# Editing a nanobody against a UspA domain protein

The starting design is a nanobody whose three binding loops, CDR1 to CDR3, all rest on a UspA domain-containing protein from Gammaproteobacteria. Every structure and binding effect here comes from computation, not experiment. Numbering runs sequentially along each chain, not by an antibody scheme.

Target: MFKNVLLAIDLNHKNQHQAAIDAAKQHAEMGSQLYVVSVIPLIETEGFVSSFLPQGYDKALIEKGQNVLREFTQTHLSGVDNIKHLVTHGKVYERIVEMAEQLSIDLIITTANNPVDPKHPNNFGPNVARISRNAGCSVLIIR

Starting design: DVQLVESGGGLVQPGGSLRLSCAASESDLVLAVMAWYRQGPGEQRELVAVIMTLGPMKYADSVKGRFTISRDNAKNMVYLLMSNLRPEDTAVYYCNRANDTPWGQGTQVTVSS

Co-folded model of the target and the binder:
């Protein structure tokens, strides 16, 4: 049975997570500790972001992300007690795998909603693929 | 599933002004980094302006001092105010989240002498 469950939420695509939310709810109802995690991704504009931003920006961004995530879970995970909320900034798959390790996560729940590759129409996106390849625990990929 | 729709383009004379709008649906823009790009005839798409989640803005040198990017998260809107327009600003303008959102149809800006 899964003791520590990580639900990965992309706060830039809030509408895409309902089935993953439902799965996380079921595990929480069975007694799992639920960690709801969102990673604010790095923005690659020719080094533009990293060379420009003032000191303290990352902390302020994480604080804003925490507030948005708490509002999200109050709406979509009402009735689930003892949710741990975690927001970080960085490469999405790397941060998810790192957190899963640090928190001794037994199951990662993630949504595979990405643009379709015409050559491989059933493939999931690069972050989900990298999480499933690199995680040291079970991964539930919601299609 | 976020959809971004550009509007507000048109034909203007040199020195004129336009305000472009970018409307988001299906998801809000509260945590987004938003950018305007443009593509002239036979050219590659180029970055014009970026507005970061918490407000810092940066502009391409070619438009600095003439263009202003802004956002209204409550309305799910991003704007590009273009002033003192020049013929070389003629292009299709696109808004995008600066992290791999599908491109919209854009809005045509034509500056004719």
């Amino acid at each position: 049975m899964f003791k520590n469950v990580l639900l990965a939420i992309d706060l830039n695509h809030k509408n895409q997570h309902q089935a993953a939310i439902d799965a996380a709810k079921q595990h929480a109802e069975m007694g799992s500790q639920l960690y709801v995690v969102s990673v604010i991704p790095l923005i690659e504009t020719e080094g533009f972001v990293s060379s420009f931003l003032p000191q303290g920006y990352d902390k302020a961004l994480i604080e804003k992300g925490q507030n948005v995530l708490r509002e999200f879970t109050q709406t979509h995970l009402s009735g689930v007690d003892n949710i741990k909320h975690l927001v970080t900034h960085g490469k999405v798959y790397e941060r998810i795998v790192e957190m899963a390790e640090q928190l001794s996560i037994d199951l990662i729940i993630t949504t595979a909603n990405n643009p379709v590759d015409p050559k491989h129409p059933n493939n999931f996106g690069p972050n989900v693929a990298r999480i499933s390849r690199n995680a040291g625990c079970s991964v539930l990929i919601i299609r | 599933d976020v959809q971004l729709v550009e509007s507000g383009g048109g034909l203007v004379q040199p020195g004129g002004s336009l305000r472009l709008s970018c409307a988001a649906s299906e998801s809000d823009l509260v945590l987004a980094v938003m950018a305007w790009y443009r593509q002239g005839p036979g050219e590659q798409r180029e970055l014009v302006a970026v507005i970061m989640t918490l407000g810092p803005m940066k502009y391409a040198d070619s438009v600095k001092g003439r263009f202003t990017i802004s956002r209204d998260n409550a309305k799910n809107m991003v704007y590009l105010l273009m002033s003192n327009l020049r013929p070389e600003d003629t292009a299709v303008y696109y808004c995008n989240r600066a992290n791999d959102t599908p491109w919209g149809q854009g809005t045509q800006v034509t500056v004719s002498s």

In CDR1, binder D28 forms a salt bridge with target K14, while binder L31 nestles against target L11, K64, G65 and V68. CDR2 covers a greasy patch of target F48, F52, L53, Y57 and L61, and CDR3 reaches target N12, H13 and I43. Each design below edits the best binder so far, called the parent, and is compared with it.

## Design 1

Problem: What do V33T in CDR1 and A98Y in CDR3 do?

Solution: The pair is predicted to be very harmful. No reliable pose emerges, so any explanation is tentative. Threonine adds polarity where valine lay against target I43, and tyrosine may crowd target I43 to T45.

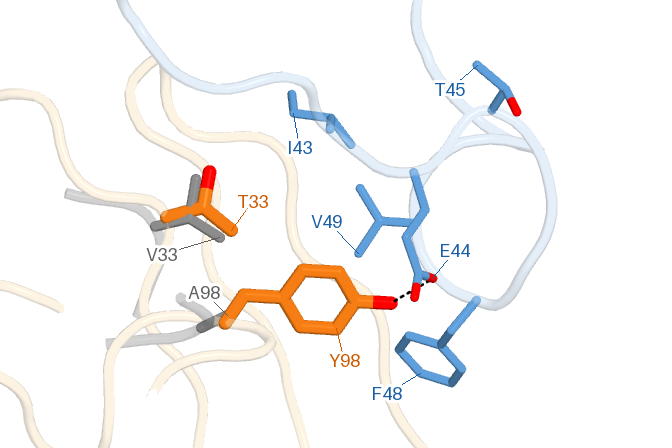
Binder A98Y and V33T near target I43, E44 and T45, with old side chains gray, new ones orange and target residues blue. Throughout, dashed lines are the polar contacts of just the one model drawn; a bond that most other predictions lack is treated as absent in the text.

## Design 2

Problem: How does the binder fare with E26Y, V50I and A98I, one in each loop?

Solution: This combination is predicted to be helpful and becomes the parent. Binder I98 rests on target I43 and T45, which alanine only grazed, plausibly filling spare room. Binder I50 stays against target F48, while binder Y26 gives up a backbone hydrogen bond to target N15. Binder S27, N99 and D100 gain hydrogen bonds to target N15, E44 and H13, respectively. No edit can take sole credit.

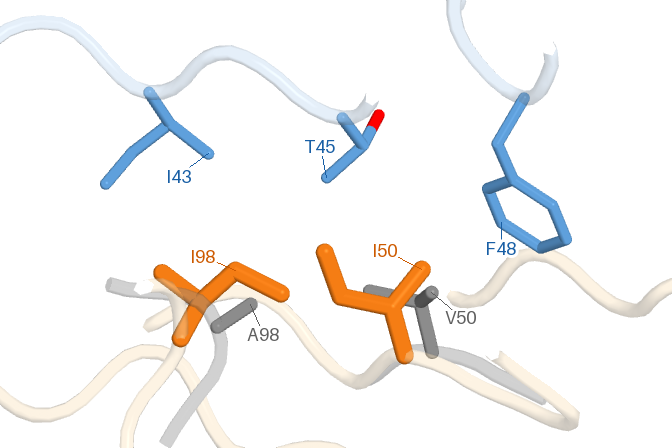
Binder V50I and A98I beside target I43, T45 and F48.

## Design 3

Problem: What follows from D28W, V30D and R97S?

Solution: They are predicted to be very harmful. Binder W28 leans on target K14 and V68 but cannot form a salt bridge, and binder D30 only skims that area. Serine at 97 loses arginine's hydrogen bond to the target N12 backbone. Either loss could matter.

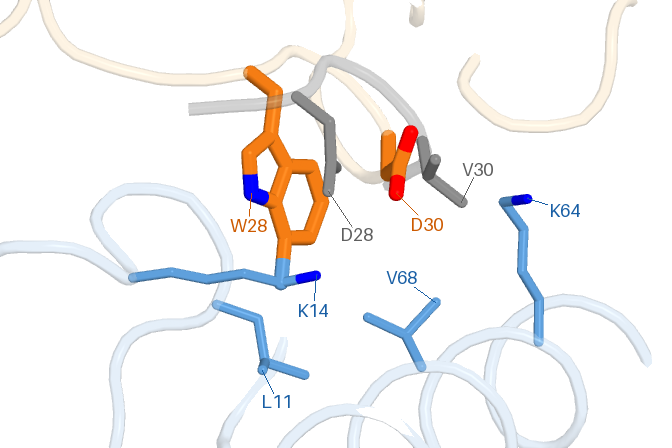
Binder D28W and V30D near target K14, K64 and V68.

## Design 4

Problem: How does CDR2 take M52F, T53P and K58L?

Solution: The set is predicted to be strongly harmful. Binder positions 52, 56 and 58 all lose their packing against target F52, and proline at 53 lacks the parent's backbone hydrogen bond to target Y57. Greasier side chains do not necessarily fit a greasy patch.

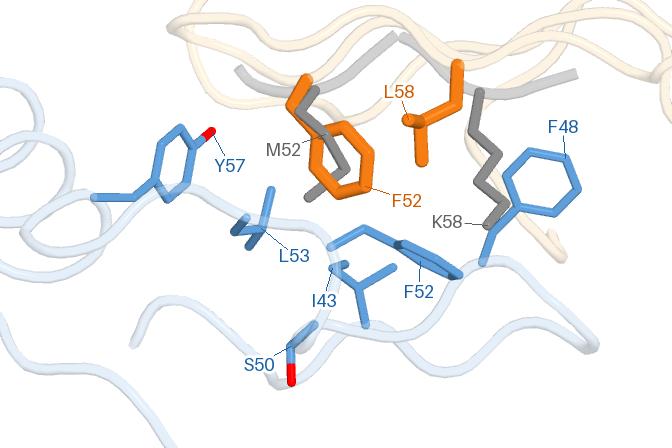
Binder M52F and K58L by target F48, F52 and L53.

## Design 5

Problem: What about D28G with Y59M?

Solution: These edits are predicted to be very harmful. Glycine removes the salt bridge to target K14, whereas binder position 59 only brushes target F48 before and after. The missing charge pair is the likelier cause.

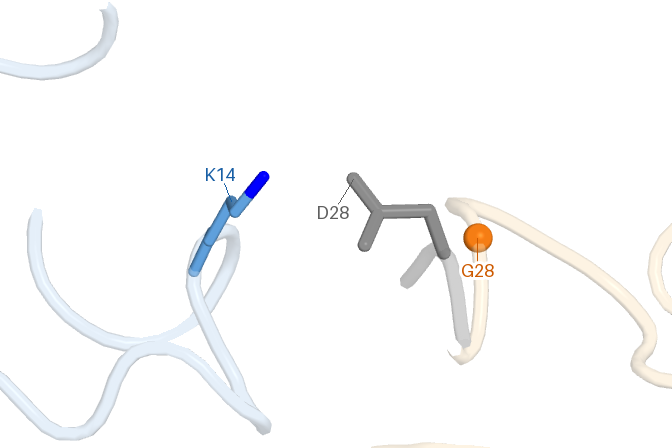
Binder D28G beside target K14.

## Design 6

Problem: Where do Y26N, P56S and R97K lead?

Solution: Together they are predicted to be severely harmful, leaving no dependable pose. Binder P56 lay against target F52, L53 and Y57, and flexible, polar serine may suit them poorly. The other edits could also contribute.

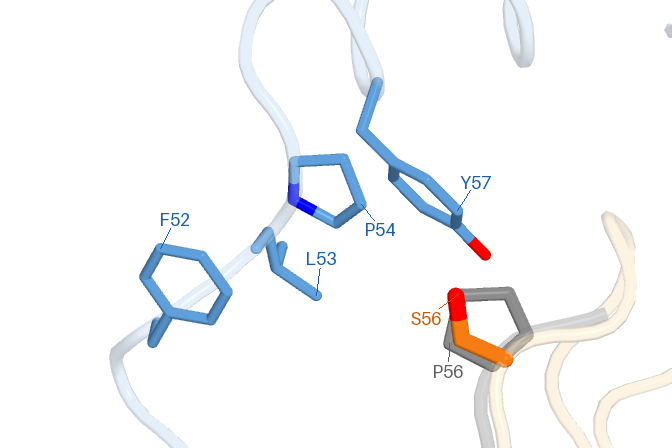
Binder P56S near target F52, L53 and Y57.

## Design 7

Problem: What happens with two tyrosines, D28Y and I98Y?

Solution: The result is predicted to be very harmful. Binder Y28 abandons the salt bridge and merely grazes target N12 and H13. Binder Y98 keeps target I43 but loses T45, and neighboring binder N99 and D100 lose their hydrogen bonds, perhaps displaced by the ring.

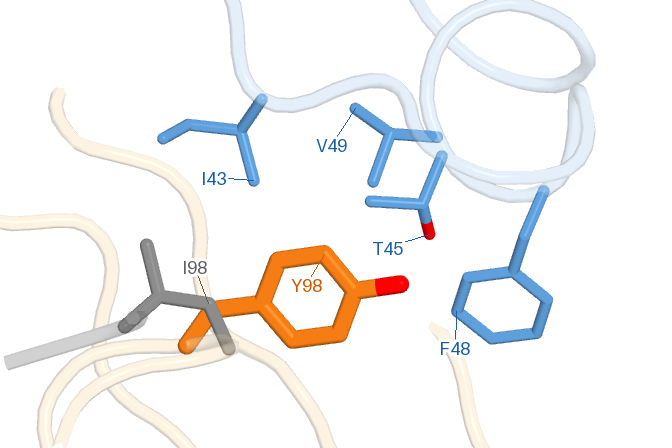
Binder I98Y beside target I43 and T45.

## Design 8

Problem: How do K58N in CDR2 and T101E in CDR3 compare with the parent?

Solution: They are predicted to be harmless, with no clear gain, so the parent stays. Binder N58 keeps contact with target F48 and F52 and hydrogen-bonds to the F48 backbone, suggesting that positive charge is dispensable here. Binder 101 loses only a faint touch on target V116.

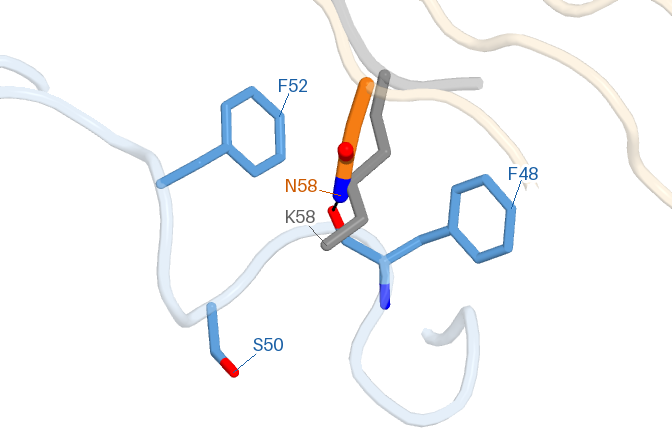
Binder K58N near target F48 and F52.

## Design 9

Problem: What comes of Y26A, A32L and T101Y?

Solution: The trio is predicted to be very harmful, and its pose is uncertain. The backbone of binder A32 hydrogen-bonded to target N12, and leucine may be too bulky for so close an approach. The other two positions had little contact to lose.

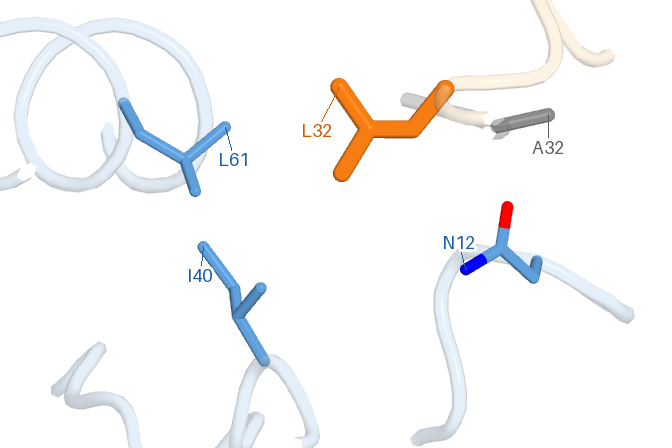
Binder A32L, laid onto the parent's pose, near target N12, I40 and L61.

## Design 10

Problem: What is the effect of K58D and D100E?

Solution: The pair is predicted to be helpful, and both edits enter the new parent. Binder D58 keeps target F48 but releases F52, while the longer E100 retains the hydrogen bond to target H13. Binder L47, in the framework, gains packing with target E46, as do binder L54 with target K64 and binder N99 with target E44. The benefit may lie in this wider settling.

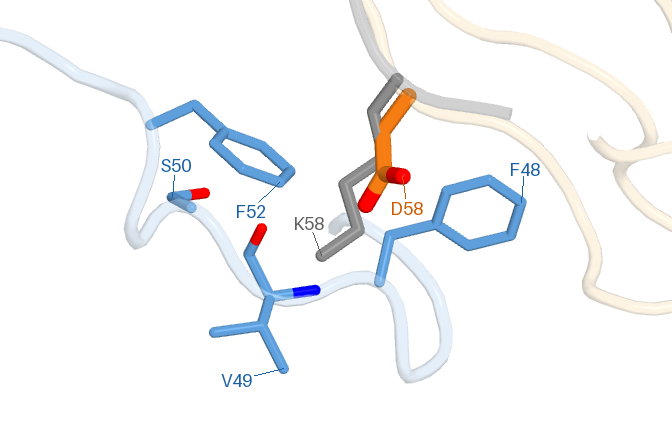
Binder K58D beside target F48, V49 and F52.

## Design 11

Problem: How does CDR1 respond to S27A and D28L?

Solution: This is predicted to be strongly harmful. Binder S27 hydrogen-bonded to target N15 and the K14 backbone, and binder D28 paired with K14's charge. Neither nonpolar replacement keeps a stable contact, suggesting that this edge needs polar partners.

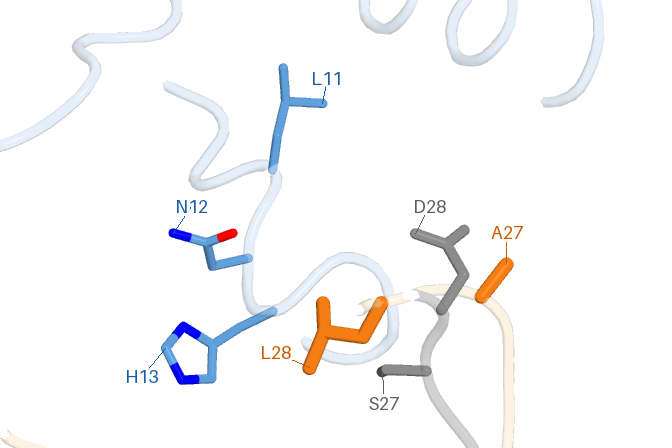
Binder S27A and D28L near target L11, N12 and H13, with the old binder laid onto the new pose.

## Design 12

Problem: What do L31F and E100G bring?

Solution: They are predicted to be very harmful. Binder F31 reaches target I40 and L61 but leaves V68, while glycine at 100 forfeits the hydrogen bond to target H13. The ring may fit poorly, or its gains may not offset that loss.

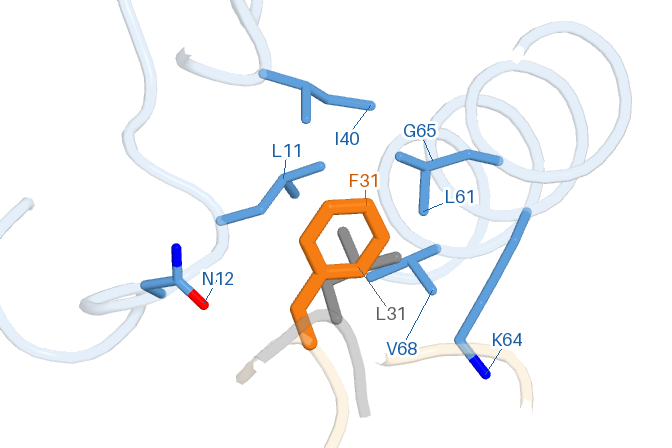
Binder L31F among target L11, I40, L61 and V68.

## Design 13

Problem: What if S27Y accompanies D58I?

Solution: The combination is predicted to be severely harmful. Binder Y27 lies against target H13 but loses serine's hydrogen bonds to target K14 and N15, perhaps being too long to make them. Binder I58 only skims target F48 and V49.

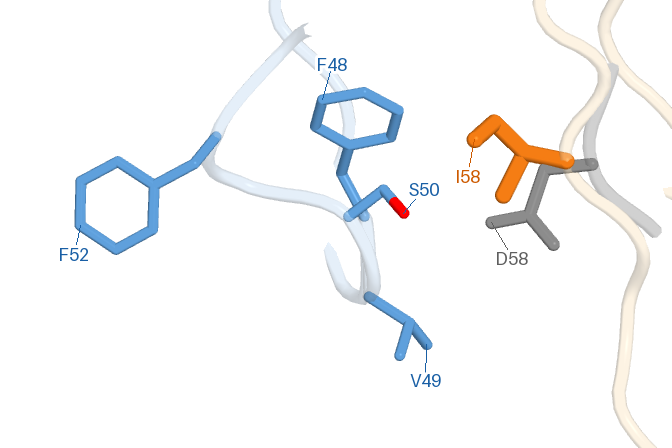
Binder D58I near target F48 and V49.

## Design 14

Problem: How does CDR3 handle R97Y and E100K?

Solution: These edits are predicted to be very harmful. Binder 97 only brushes target N12 and H13 either way. Lysine at 100 reverses the charge and loses the hydrogen bond to target H13, which may prefer an acidic partner.

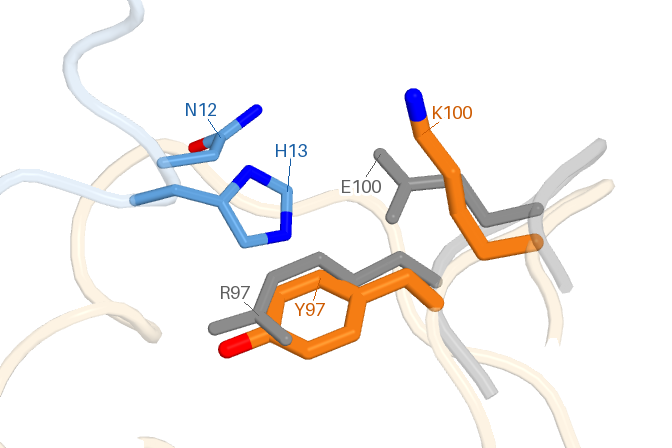
Binder R97Y and E100K by target N12 and H13.

## Design 15

Problem: What results from Y26P and M52V?

Solution: The pair is predicted to be strongly harmful, and the pose moves. Binder V52 keeps target I43 but trades L53 for F52 and Y57, while binder L54 loses its backbone hydrogen bond to target Y57. Shorter valine may reseat CDR2, or proline, which makes no lasting contact, may distort CDR1.

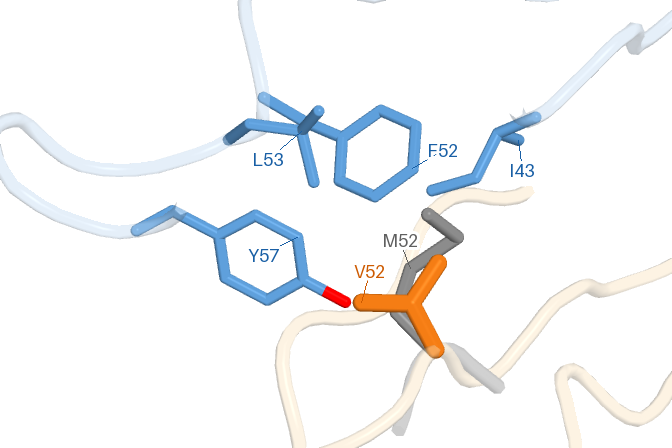
Binder M52V among target I43, F52, L53 and Y57.

## Design 16

Problem: And A32T with D58I?

Solution: This is predicted to be harmful. Binder I58 now sits against target F48 and V49, but binder T32 touches target N12 without alanine's backbone hydrogen bond, and binder S27 loses its bond to target N15. Added packing may not repay those losses.

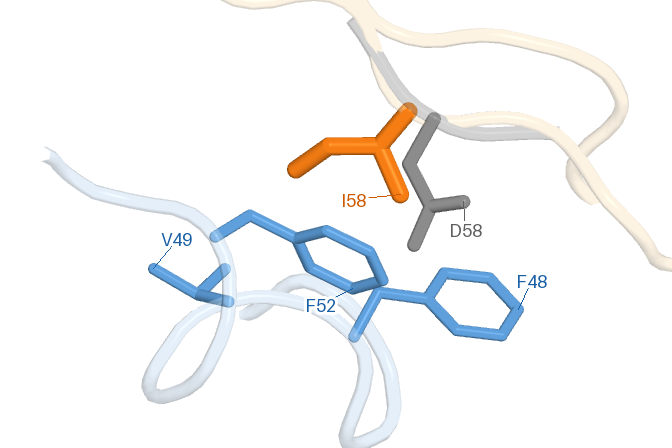
Binder D58I beside target F48, V49 and F52.

## Design 17

Problem: What do T53P, I98F and N99R do together?

Solution: The set is predicted to be harmful. Binder P53 retains the backbone bond to target Y57, binder F98 covers target I43 and T45, and binder R99 still bonds to the target E44 backbone. These contacts hardly explain the decline, though binder M52 does slip off target L53.

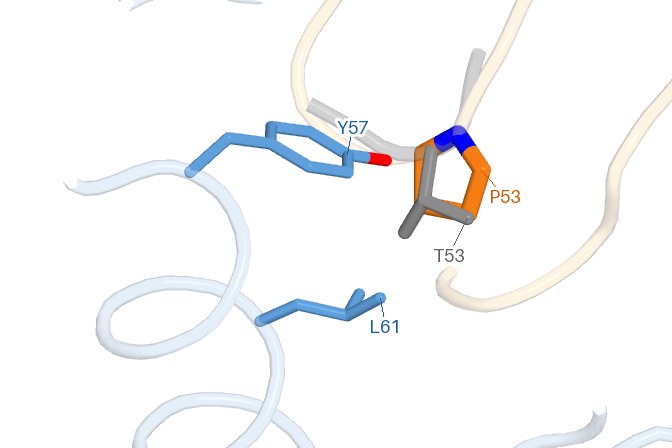
Binder T53P near target Y57 and L61.

## Design 18

Problem: How do Y26I and I50V fare?

Solution: They are predicted to be harmless but no improvement, so the parent stands. Binder 26 still just grazes target N15. Binder V50 keeps target F48 and releases T45, which binder L47 picks up, possibly compensating.

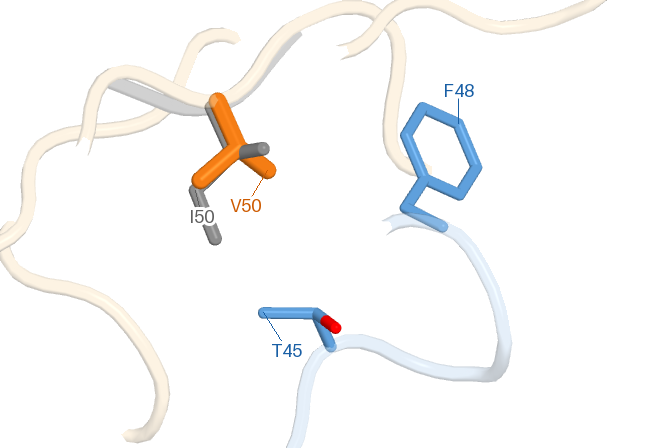
Binder I50V beside target T45 and F48.

## What this target wants

Design 10 is the best overall, carrying E26Y, V50I, K58D, A98I and D100E, and is predicted to bind far better than the start.

Final design: DVQLVESGGGLVQPGGSLRLSCAASYSDLVLAVMAWYRQGPGEQRELVAIIMTLGPMDYADSVKGRFTISRDNAKNMVYLLMSNLRPEDTAVYYCNRINETPWGQGTQVTVSS

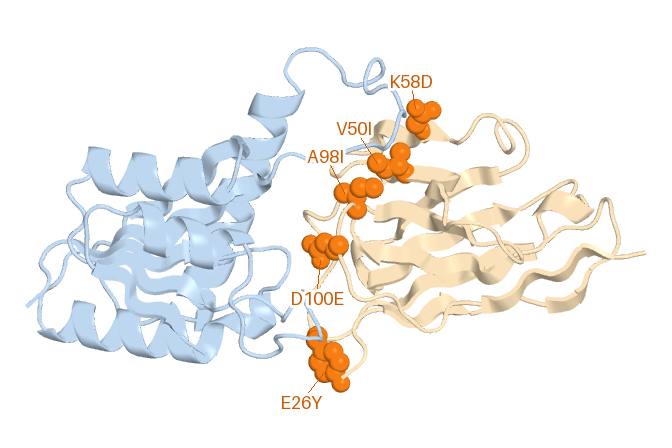
The final complex, with the target pale blue, the binder pale orange and side chains that differ from the start as orange spheres.

Because edits come in groups, single-position lessons are inferences. At the polar edge, the predictions favor binder S27 against target K14 and N15, D28 for the salt bridge to target K14, a small A32 by target N12, and an acidic residue at 100 for target H13.

For packing, they favor aliphatic side chains: binder L31 against target L11 and the K64 to V68 helix, V33 and I98 on target I43, and isoleucine or valine at 50 on target F48. Binder M52, T53, L54 and P56 are best kept over target L53, Y57 and L61, with a short polar residue at 58 beside target F48.

The predictions argue against removing the charge at binder 28 or 100, enlarging 27 or 32, and putting aromatic rings at 31, 52 or 98.